# A minibinder against a Wolbachia DNA glycosylase, variant by variant

The target was the putative 3-methyladenine DNA glycosylase from Wolbachia pipientis wMel.

Target sequence: MMSNTILPRNFYERPTLVVAGELLGKMLKFSNFSGIITEVEAYIGMSDPACHAAKGYTNRTSVMFGMPGFSYVYFIYGMYYCLNIVTEAEGFPAAVLIRGLKLIEPLEANLGGPGILCKRLNITKEHNKQDLTISHEFCVYESHLKPDYVCTPRIGISKGQEKFWRFKNLRSCVDYLPIG

Starting binder sequence: MTLEQKIKFAEMVIEAMEEDLKYYEKNPKQPKLQKAFIKGLKRHKEYFKKELEKLKKKEKEQQ

Predicted starting complex, target first:
């Protein structure tokens, strides 16, 4: 079910691990694209060896230290963009990586992978540092869906594998998520 | 997640936050950003402590 209620800044200002779980089932809106978030990973700050902010405050990571509800989009491995949404109060560098979408508009598709979804939606560095709480062109909508999920180690990291901060909808839930 | 998995996850979060807090308490070099980070760690820990209490109560009700 699509909602016209944009998730407010105080949704994102909460503990990152709570926000990550609650983003599952929400509708990501970008331009003419709408998709249900099916997989995310949490990256929590200066003590998380897998987090960009673990290396400190830089021009690249400055957005993570800022206001919650802003996008953090970066290019990695010379290969693809990743979309993150900043969480927690200003000064606490944390974000949720969007890893998967069930695309609903313009055509249905299961997009598994952070690079794949950014490429399909045309999300690039131009969409970095955007406020996701103020415009229907780039936002996350509230949803009544509360899909079941599992927590697992994060994918593609060399340290911090003991932290089960990857949240993924169960396959049986994804196929039955309502469309519009 | 099952109730058991939710309990284990909450315990994992609490342990991770406690380890980080101990590290920063032992290394008190204090830029303003470190103060904000410590506050956030405490908030995470407190949230999941409350969640763990609720989950364990629910576990007893199912026995």
């Amino acid at each position: 079910m699509m909602s016209n209620t944009i998730l407010p800044r105080n949704f994102y200002e909460r503990p990152t691990l709570v926000v990550a779980g609650e983003l599952l089932g929400k509708m990501l809106k970008f331009s003419n694209f709408s998709g249900i978030i099916t997989e995310v990973e949490a990256y929590i700050g200066m003590s998380d060896p897998a987090c960009h902010a673990a290396k400190g405050y830089t021009n690249r990571t400055s957005v993570m230290f800022g206001m919650p509800g802003f996008s953090y989009v970066y290019f990695i491995y010379g290969m693809y963009y990743c979309l993150n949404i900043v969480t927690e109060a200003e000064g606490f560098p944390a974000a949720v990586l969007i890893r998967g979408l069930k695309l609903i508009e313009p055509l249905e598709a299961n997009l598994g992978g952070p690079g794949i979804l950014c490429k399909r939606l045309n999300i690039t560095k131009e969409h970095n540092k955007q406020d996701l709480t103020i415009s229907h062109e780039f936002c996350v909508y509230e949803s009544h869906l509360k899909p079941d999920y599992v927590c697992t180690p994060r994918i593609g990291i060399s340290k911090g594998q003991e932290k089960f901060w990857r949240f993924k909808n169960l396959r049986s839930c994804v196929d039955y998520l309502p469309i519009g | 997640m099952t109730l058991e998995q939710k309990i284990k996850f909450a315990e994992m979060v609490i342990e991770a936050m406690e380890e980080d807090l101990k590290y920063y308490e032992k290394n008190p070099k204090q830029p303003k950003l470190q103060k904000a980070f410590i506050k956030g760690l405490k908030r995470h820990k407190e949230y999941f402590k409350k969640e763990l209490e609720k989950l364990k109560k629910k576990e007893k009700e199912q026995q």

Every structure and outcome below was computed, and none came from a laboratory measurement.

## 1. Val13→Leu

In the starting design, which served as the first baseline, Val13 on the binder's first helix rested against target Leu17. With leucine there, the variant was predicted to bind far worse. No reliable bound arrangement emerged. Both side chains are hydrophobic, so leucine's longer reach or different branching may have been the difficulty.

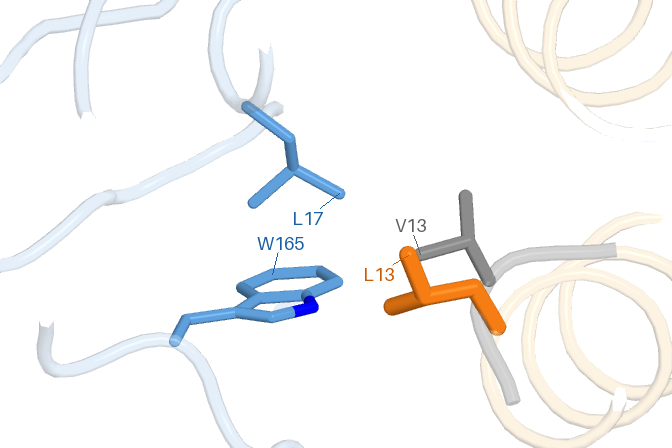
Binder Val13→Leu beside target Leu17 and Trp165, with the old side chain in gray, the new one in orange and target residues in blue. Throughout, dashed lines are the polar contacts of just the one model drawn; a bond that most other predictions lack is treated as absent in the text.

## 2. Phe48→Trp

Binder Phe48, on the second helix, lay against target Leu17 and Val18. Enlarging it to tryptophan was expected to reduce affinity. The new ring kept both partners, but binder Met1, Phe9 and Met12 lost contacts, suggesting that the bulk shifted the binder's seating.

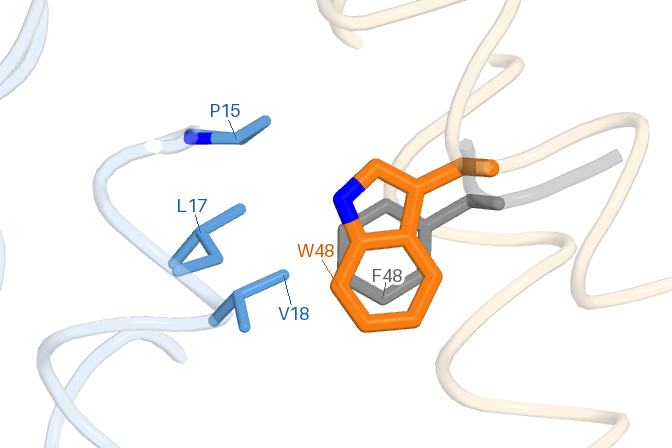
Binder Phe48→Trp with target Pro15, Leu17 and Val18.

## 3. Phe9→Trp + Met12→Arg + Val13→Ile + Tyr24→Asn

Along the binder's first helix, Phe9 touched target Cys151, Trp165 and Phe167, Met12 touched target Lys163 and Phe164, and Val13 and Tyr24 met target Leu17 and Ser47, respectively. The combination was expected to be a weaker binder.

Trp9 hydrogen-bonded to the backbone of target Phe164 but lost Trp165. Arg12 lost target Lys163, perhaps because both are positively charged. Ile13 kept its partner, and Asn24 hydrogen-bonded to target Ser47. No single substitution could be blamed.

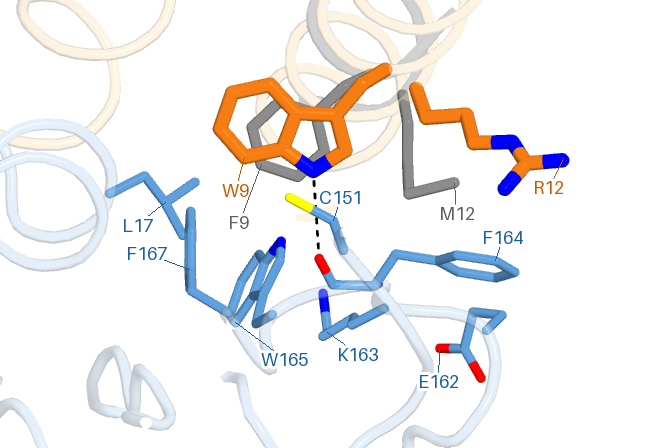
Binder Phe9→Trp + Met12→Arg among target Cys151, Lys163, Phe164, Trp165 and Phe167.

## 4. Met1→Val + Leu33→Val + Phe37→Leu + Arg43→Lys

Binder Met1 made backbone hydrogen bonds with target Asp148 and Tyr149. On the second helix, Leu33 touched target Phe65, Phe37 covered target Gly45, Met46, Ser47 and Phe92, and Arg43 formed a salt bridge with target Glu88.

This variant was predicted to bind far worse, and it could not be placed on the target with confidence. Trimming several contacting side chains at once plausibly removed too much packing.

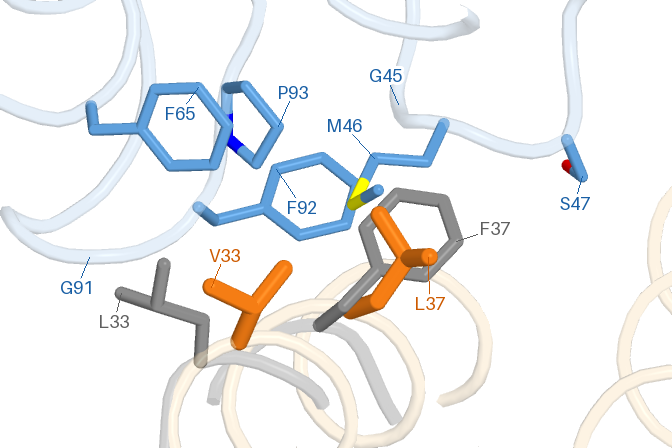
Binder Phe37→Leu + Leu33→Val near target Met46, Phe65 and Phe92.

## 5. Gln5→Gly + Met12→Ser + Ala36→Pro + Lys60→Ala

Binder Met12 leaned on target Lys163 and Phe164, and Ala36 on target Gly91, while Gln5 and Lys60 had no consistent partner. Together the substitutions were expected to reduce affinity. Ser12 made no lasting contact, although Pro36 still met Gly91. Lost packing may have contributed, as may the tendency of glycine and proline to destabilize helices.

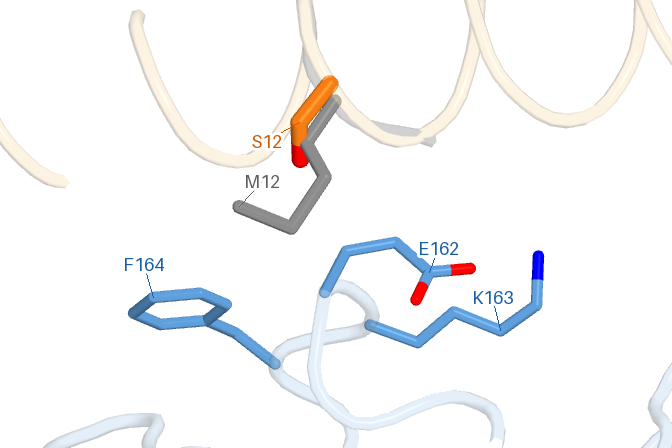
Binder Met12→Ser with target Glu162, Lys163 and Phe164.

## 6. Lys8→Leu + Met17→Lys + His44→Asn + Phe48→Trp

Binder His44 lay on target Pro15, Thr16 and Leu17, hydrogen-bonding to the backbone there and to target Glu88. Binder Phe48 covered target Leu17 and Val18, binder Met17 grazed target Trp165, and Lys8 had no regular partner.

Predicted affinity was essentially unchanged, and the starting design remained the baseline. Asn44 kept Pro15 and the Glu88 bond, and Trp48 retained the old ring's partners. Since Phe48→Trp alone had been unfavorable, something among the other substitutions apparently offset it.

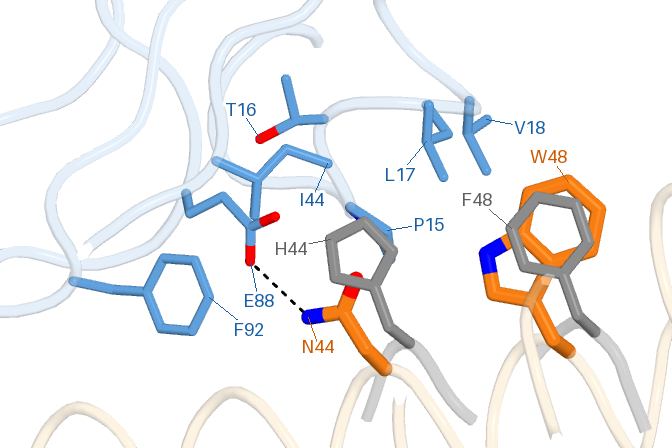
Binder His44→Asn + Phe48→Trp beside target Pro15, Thr16, Leu17, Val18 and Glu88.

## 7. Tyr24→Asn

Binder Tyr24, late in the first helix, rested on target Ser47. With asparagine as the sole substitution, the variant was predicted to bind better and became the baseline. Asn24 only brushed Ser47, so the contacts did not explain the gain. In variant 3, the accompanying substitutions had presumably masked its benefit.

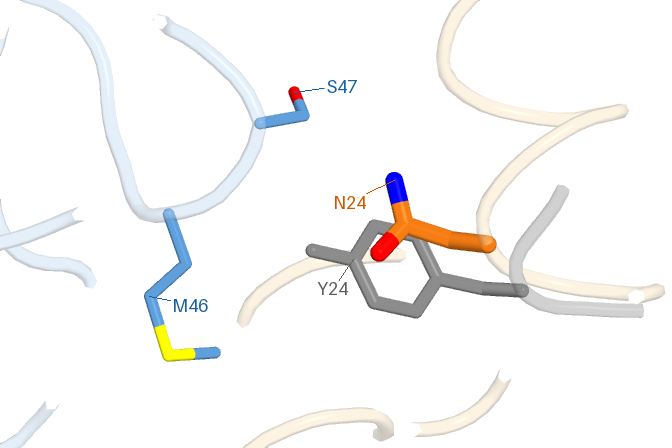
Binder Tyr24→Asn next to target Met46 and Ser47.

## 8. Met12→Ser

In the new baseline, binder Met12 sat against target Phe164 and Trp165. Shortening it to serine was expected to reduce affinity. Ser12 held neither ring, and binder Phe9, Val13 and Ala16 also lost Trp165. Methionine's long, flexible, nonpolar chain probably helped settle the whole helix on this aromatic patch.

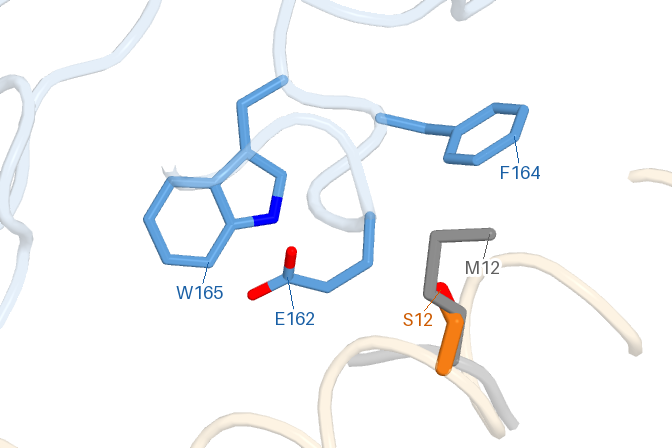
Binder Met12→Ser with target Glu162, Phe164 and Trp165.

## 9. Phe48→Met

Methionine replaced the binder ring that covered target Leu17 and Val18. The result was expected to be a far weaker binder, and no dependable complex was obtained. Hydrophobicity alone seemed insufficient here, with a rigid, flat ring probably fitting these side chains better than a flexible chain.

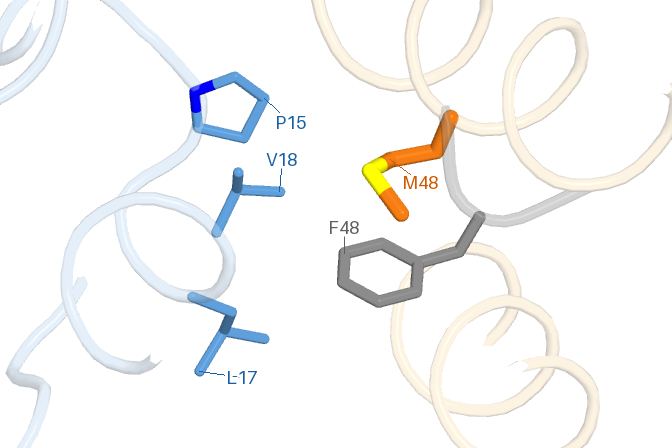
Binder Phe48→Met facing target Pro15, Leu17 and Val18.

## 10. Phe9→Tyr + Met12→Ala + Tyr47→Ile + Lys58→Gln

Binder Phe9 and Met12 shared the patch around target Trp165, Tyr47 touched target Val18, and Lys58 made no persistent contact. These substitutions were expected to reduce affinity sharply. The binder's placement became uncertain. Shortening Met12 was a plausible contributor, given variant 8, but its share could not be separated from the rest.

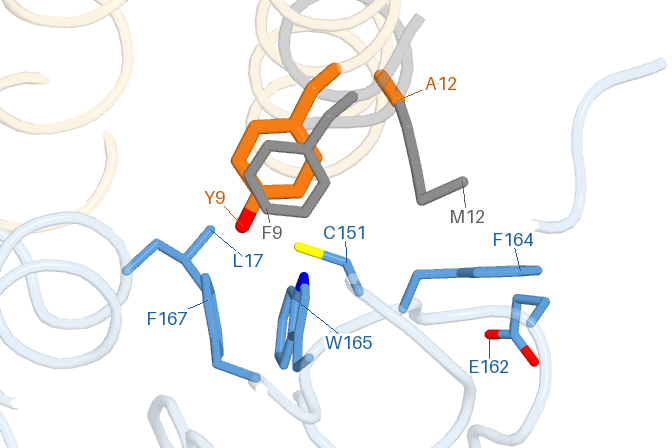
Binder Phe9→Tyr + Met12→Ala near target Cys151, Phe164, Trp165 and Phe167.

## 11. Phe37→Tyr

Binder Phe37 lay across the target loops bearing Gly45, Met46, Ser47 and Phe92. Adding a hydroxyl was expected to enhance affinity, and Tyr37 joined Asn24 in the baseline.

Tyrosine kept most of the packing, reached target Pro93 and hydrogen-bonded to the Met46 backbone. Binder Lys29 and Gln30 also engaged Met46. Loops often expose unpaired backbone groups, which probably explains why a ring with a polar tip suited this site.

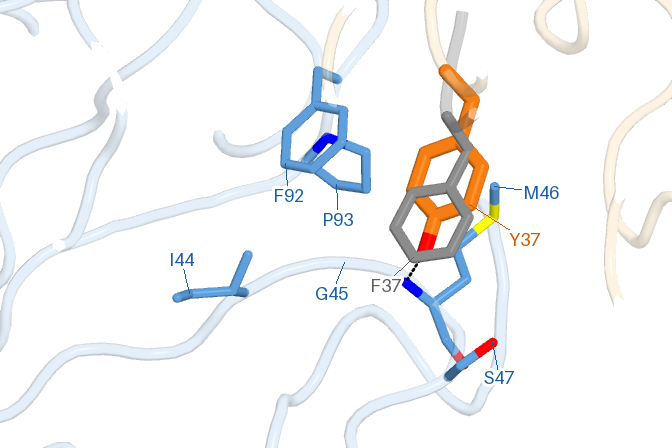
Binder Phe37→Tyr among target Gly45, Met46, Ser47, Phe92 and Pro93.

## 12. Pro31→Arg + Ala36→Asp + Tyr47→His + Phe48→Trp

Binder Ala36 sat against target Gly91, Tyr47 and Phe48 shared target Val18, and Phe48 also met target Leu17. Pro31 had no stable partner. The variant was predicted to bind far worse, with no trustworthy bound structure. A charged aspartate may have fitted poorly in alanine's space, and Trp48 had already been unfavorable alone, but the cause remained unresolved.

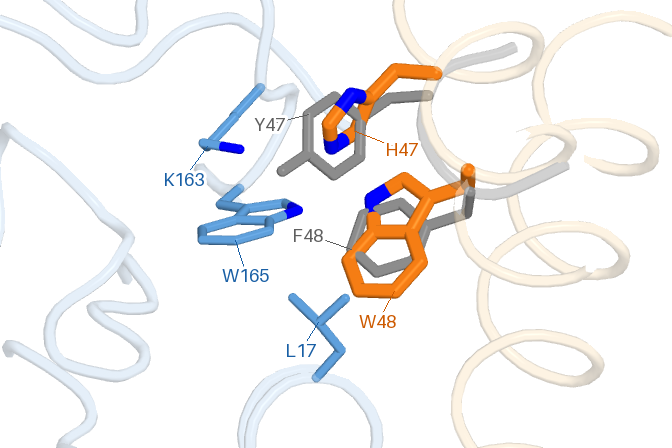
Binder Phe48→Trp + Tyr47→His, with the old binder overlaid on the new pose and target Leu17, Lys163 and Trp165 drawn.

## 13. Met1→Leu + Leu41→Asn + Arg43→His + His44→Tyr

Binder Met1 paired with the target strand at Tyr149, and Leu41 touched target Phe92. Binder Arg43 bonded to the backbone of target Glu13, while His44 bonded to target Glu88 and the Leu17 backbone.

A far weaker binder was expected from this set, and its position on the target was unresolved. Losing a hydrophobic contact while disturbing neighboring hydrogen bonds may have unseated the second helix.

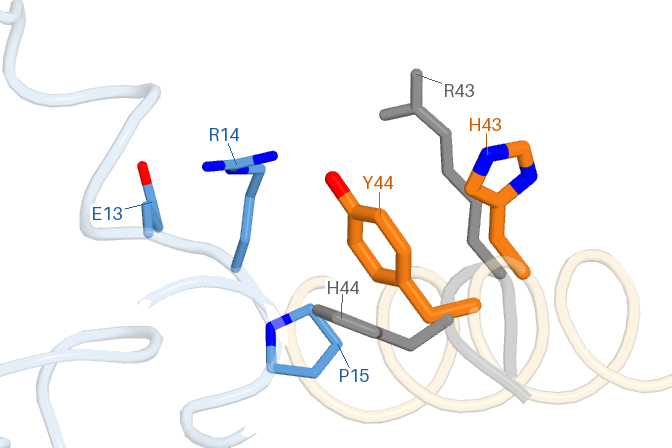
Binder His44→Tyr + Arg43→His, with the old binder overlaid on the new pose and target Glu13, Arg14 and Pro15 drawn.

## 14. Tyr47→His

Binder Tyr47 rested on target Val18. With histidine in its place, the design was predicted to bind worse. His47 still reached Val18, but binder Lys29 and Gln30 let go of target Met46. The smaller, more polar ring may have altered how the helix sat, though the local contacts offered no clear reason.

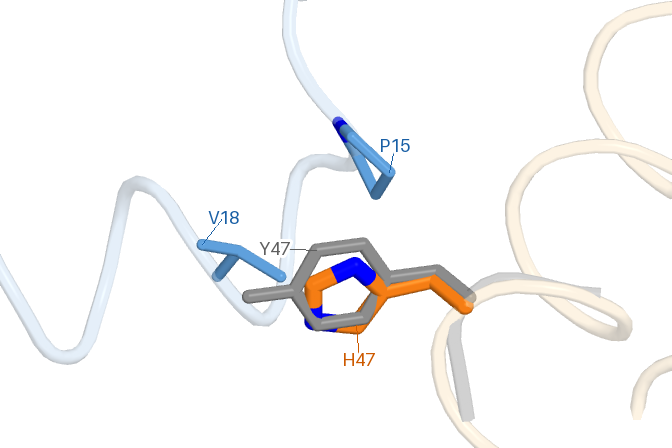
Binder Tyr47→His beside target Pro15 and Val18.

## 15. Arg43→Val

Binder Arg43 stretched over target Pro15 and hydrogen-bonded to the backbone of target Glu13. Valine was expected to reduce affinity greatly. It only skimmed Pro15, the contacts from binder Lys29 and Gln30 to target Met46 disappeared, and binder Glu4 and Gln5 met the target's C-terminal tail. Arginine's reach and hydrogen-bonding tip probably mattered, and valine is also a poorer helix former.

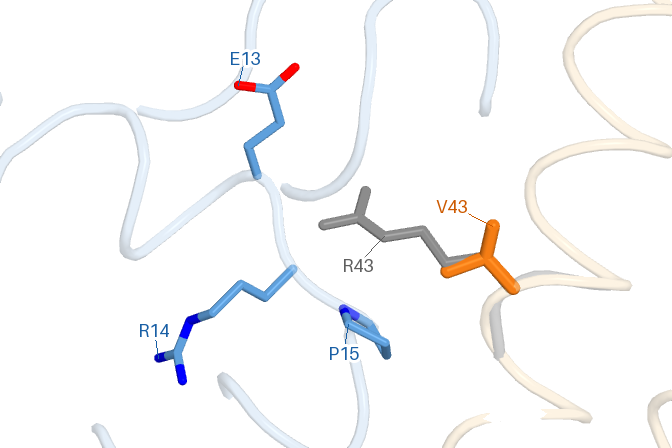
Binder Arg43→Val with target Glu13, Arg14 and Pro15.

## 16. Glu11→Lys + Asn24→Phe + Leu33→Tyr + Tyr47→His

Binder Asn24 by now hydrogen-bonded to target Ser47, Leu33 touched target Phe65, and Tyr47 touched target Val18. Glu11 had no consistent contact. The variant was predicted to bind slightly better, and all four substitutions entered the baseline.

Tyr33 spread across target Tyr57, Phe65 and Gly91, Phe24 lay on target Met46, and binder Tyr37 gained a bond to Ser47. His47 kept Val18, while Lys11 remained unengaged. Broader aromatic packing may have outweighed the cost His47 had shown alone, but no substitution could be credited individually.

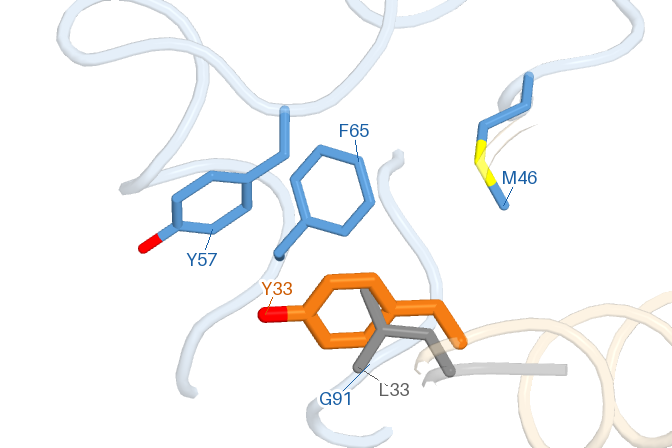
Binder Leu33→Tyr among target Met46, Tyr57, Phe65 and Gly91.

## 17. Lys58→Glu

Binder Lys58, near the end of the second helix, had no lasting target contact. Reversing its charge left predicted affinity about the same, and the substitution was not retained. Glu58 likewise found no partner. Some contacts shifted elsewhere, but this position was probably too remote to matter much.

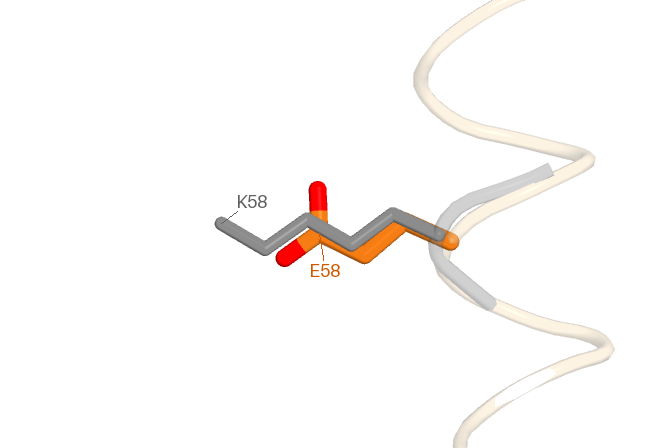
Binder Lys58→Glu, with no target residue near enough to be drawn.

## 18. Ala16→Met

Binder Ala16, in the first helix, touched target Trp165. The methionine variant was predicted to bind about equally well, so the baseline stood. Met16 additionally reached target Glu162 and Lys163, but binder Met12 lost Lys163, and binder Lys29 and Gln30 lost contacts too. The gains and losses may have cancelled.

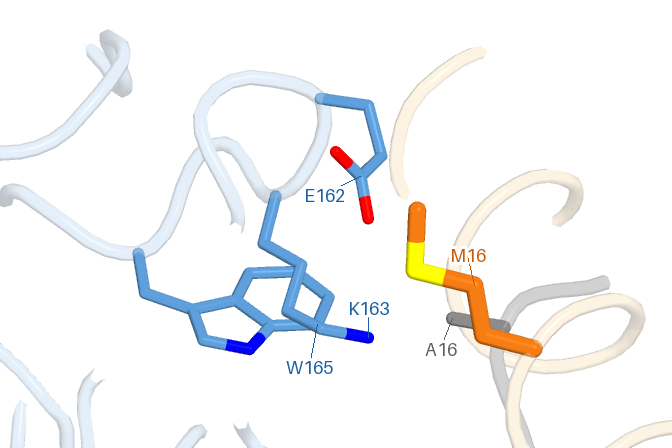
Binder Ala16→Met near target Glu162, Lys163 and Trp165.

## 19. Asp20→Trp

On the first helix, binder Asp20 hydrogen-bonded to target Ser47 and formed a salt bridge with target Lys163. Tryptophan made no appreciable difference to expected affinity and was not carried forward.

Its ring touched target Ile44, Ser47, Asp48, Lys163 and Trp165, and binder Glu19 took over the salt bridge. However, binder Lys29, Tyr37 and His44 lost hydrogen bonds, so wider packing apparently came at the price of polar contacts.

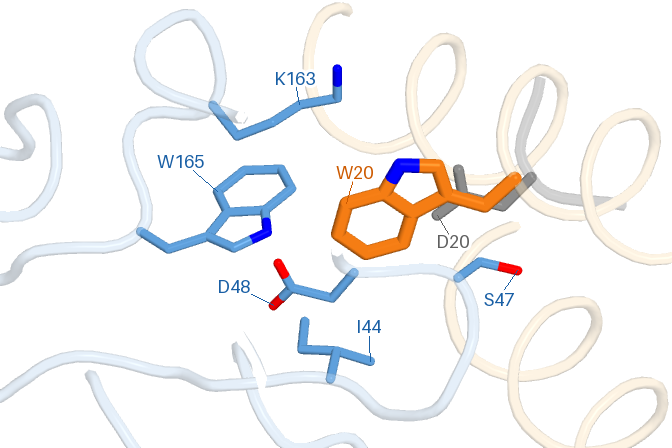
Binder Asp20→Trp among target Ile44, Ser47, Asp48, Lys163 and Trp165.

## The best design and what the predictions favored

Variant 16 was the best overall and was expected to be a far stronger binder than the start. Relative to that sequence, it carried Glu11→Lys + Tyr24→Phe + Leu33→Tyr + Phe37→Tyr + Tyr47→His.

Final binder sequence: MTLEQKIKFAKMVIEAMEEDLKYFEKNPKQPKYQKAYIKGLKRHKEHFKKELEKLKKKEKEQQ

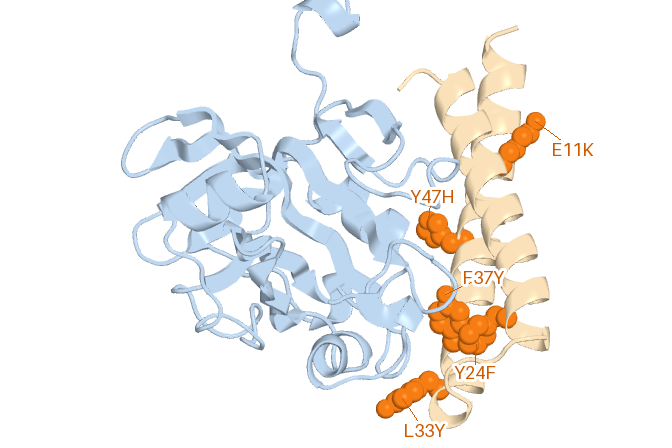
The whole final complex, with the target in pale blue, the binder in pale orange and side chains that differ from the start as orange spheres.

On the binder's first helix, the predictions favored a nonpolar face against target Leu17 and the aromatic patch around Trp165: Phe9, a long Met12 and a compact Val13. Ahead of it, binder Met1 paired with the target strand at Tyr149, though it was never varied alone.

Against the target loops around Met46 and Phe92, they favored tyrosine at binder position 37, combining a ring with a hydrogen bond. Aromatic residues at 24 and 33 were supported only as part of a slightly better combination, and asparagine had also served well at 24. Along target Glu13 to Val18, the preferred binder residues were a long, hydrogen-bonding arginine at 43, a polar partner for target Glu88 at 44, and phenylalanine at 48. Tyrosine outperformed histidine at 47 when compared alone.

The predictions argued against shortening binder Met12 or Arg43, placing leucine at 13, or exchanging Phe48 alone for methionine or tryptophan. Extra bulk at 16 or 20 reached more of the target but brought no predicted gain in affinity.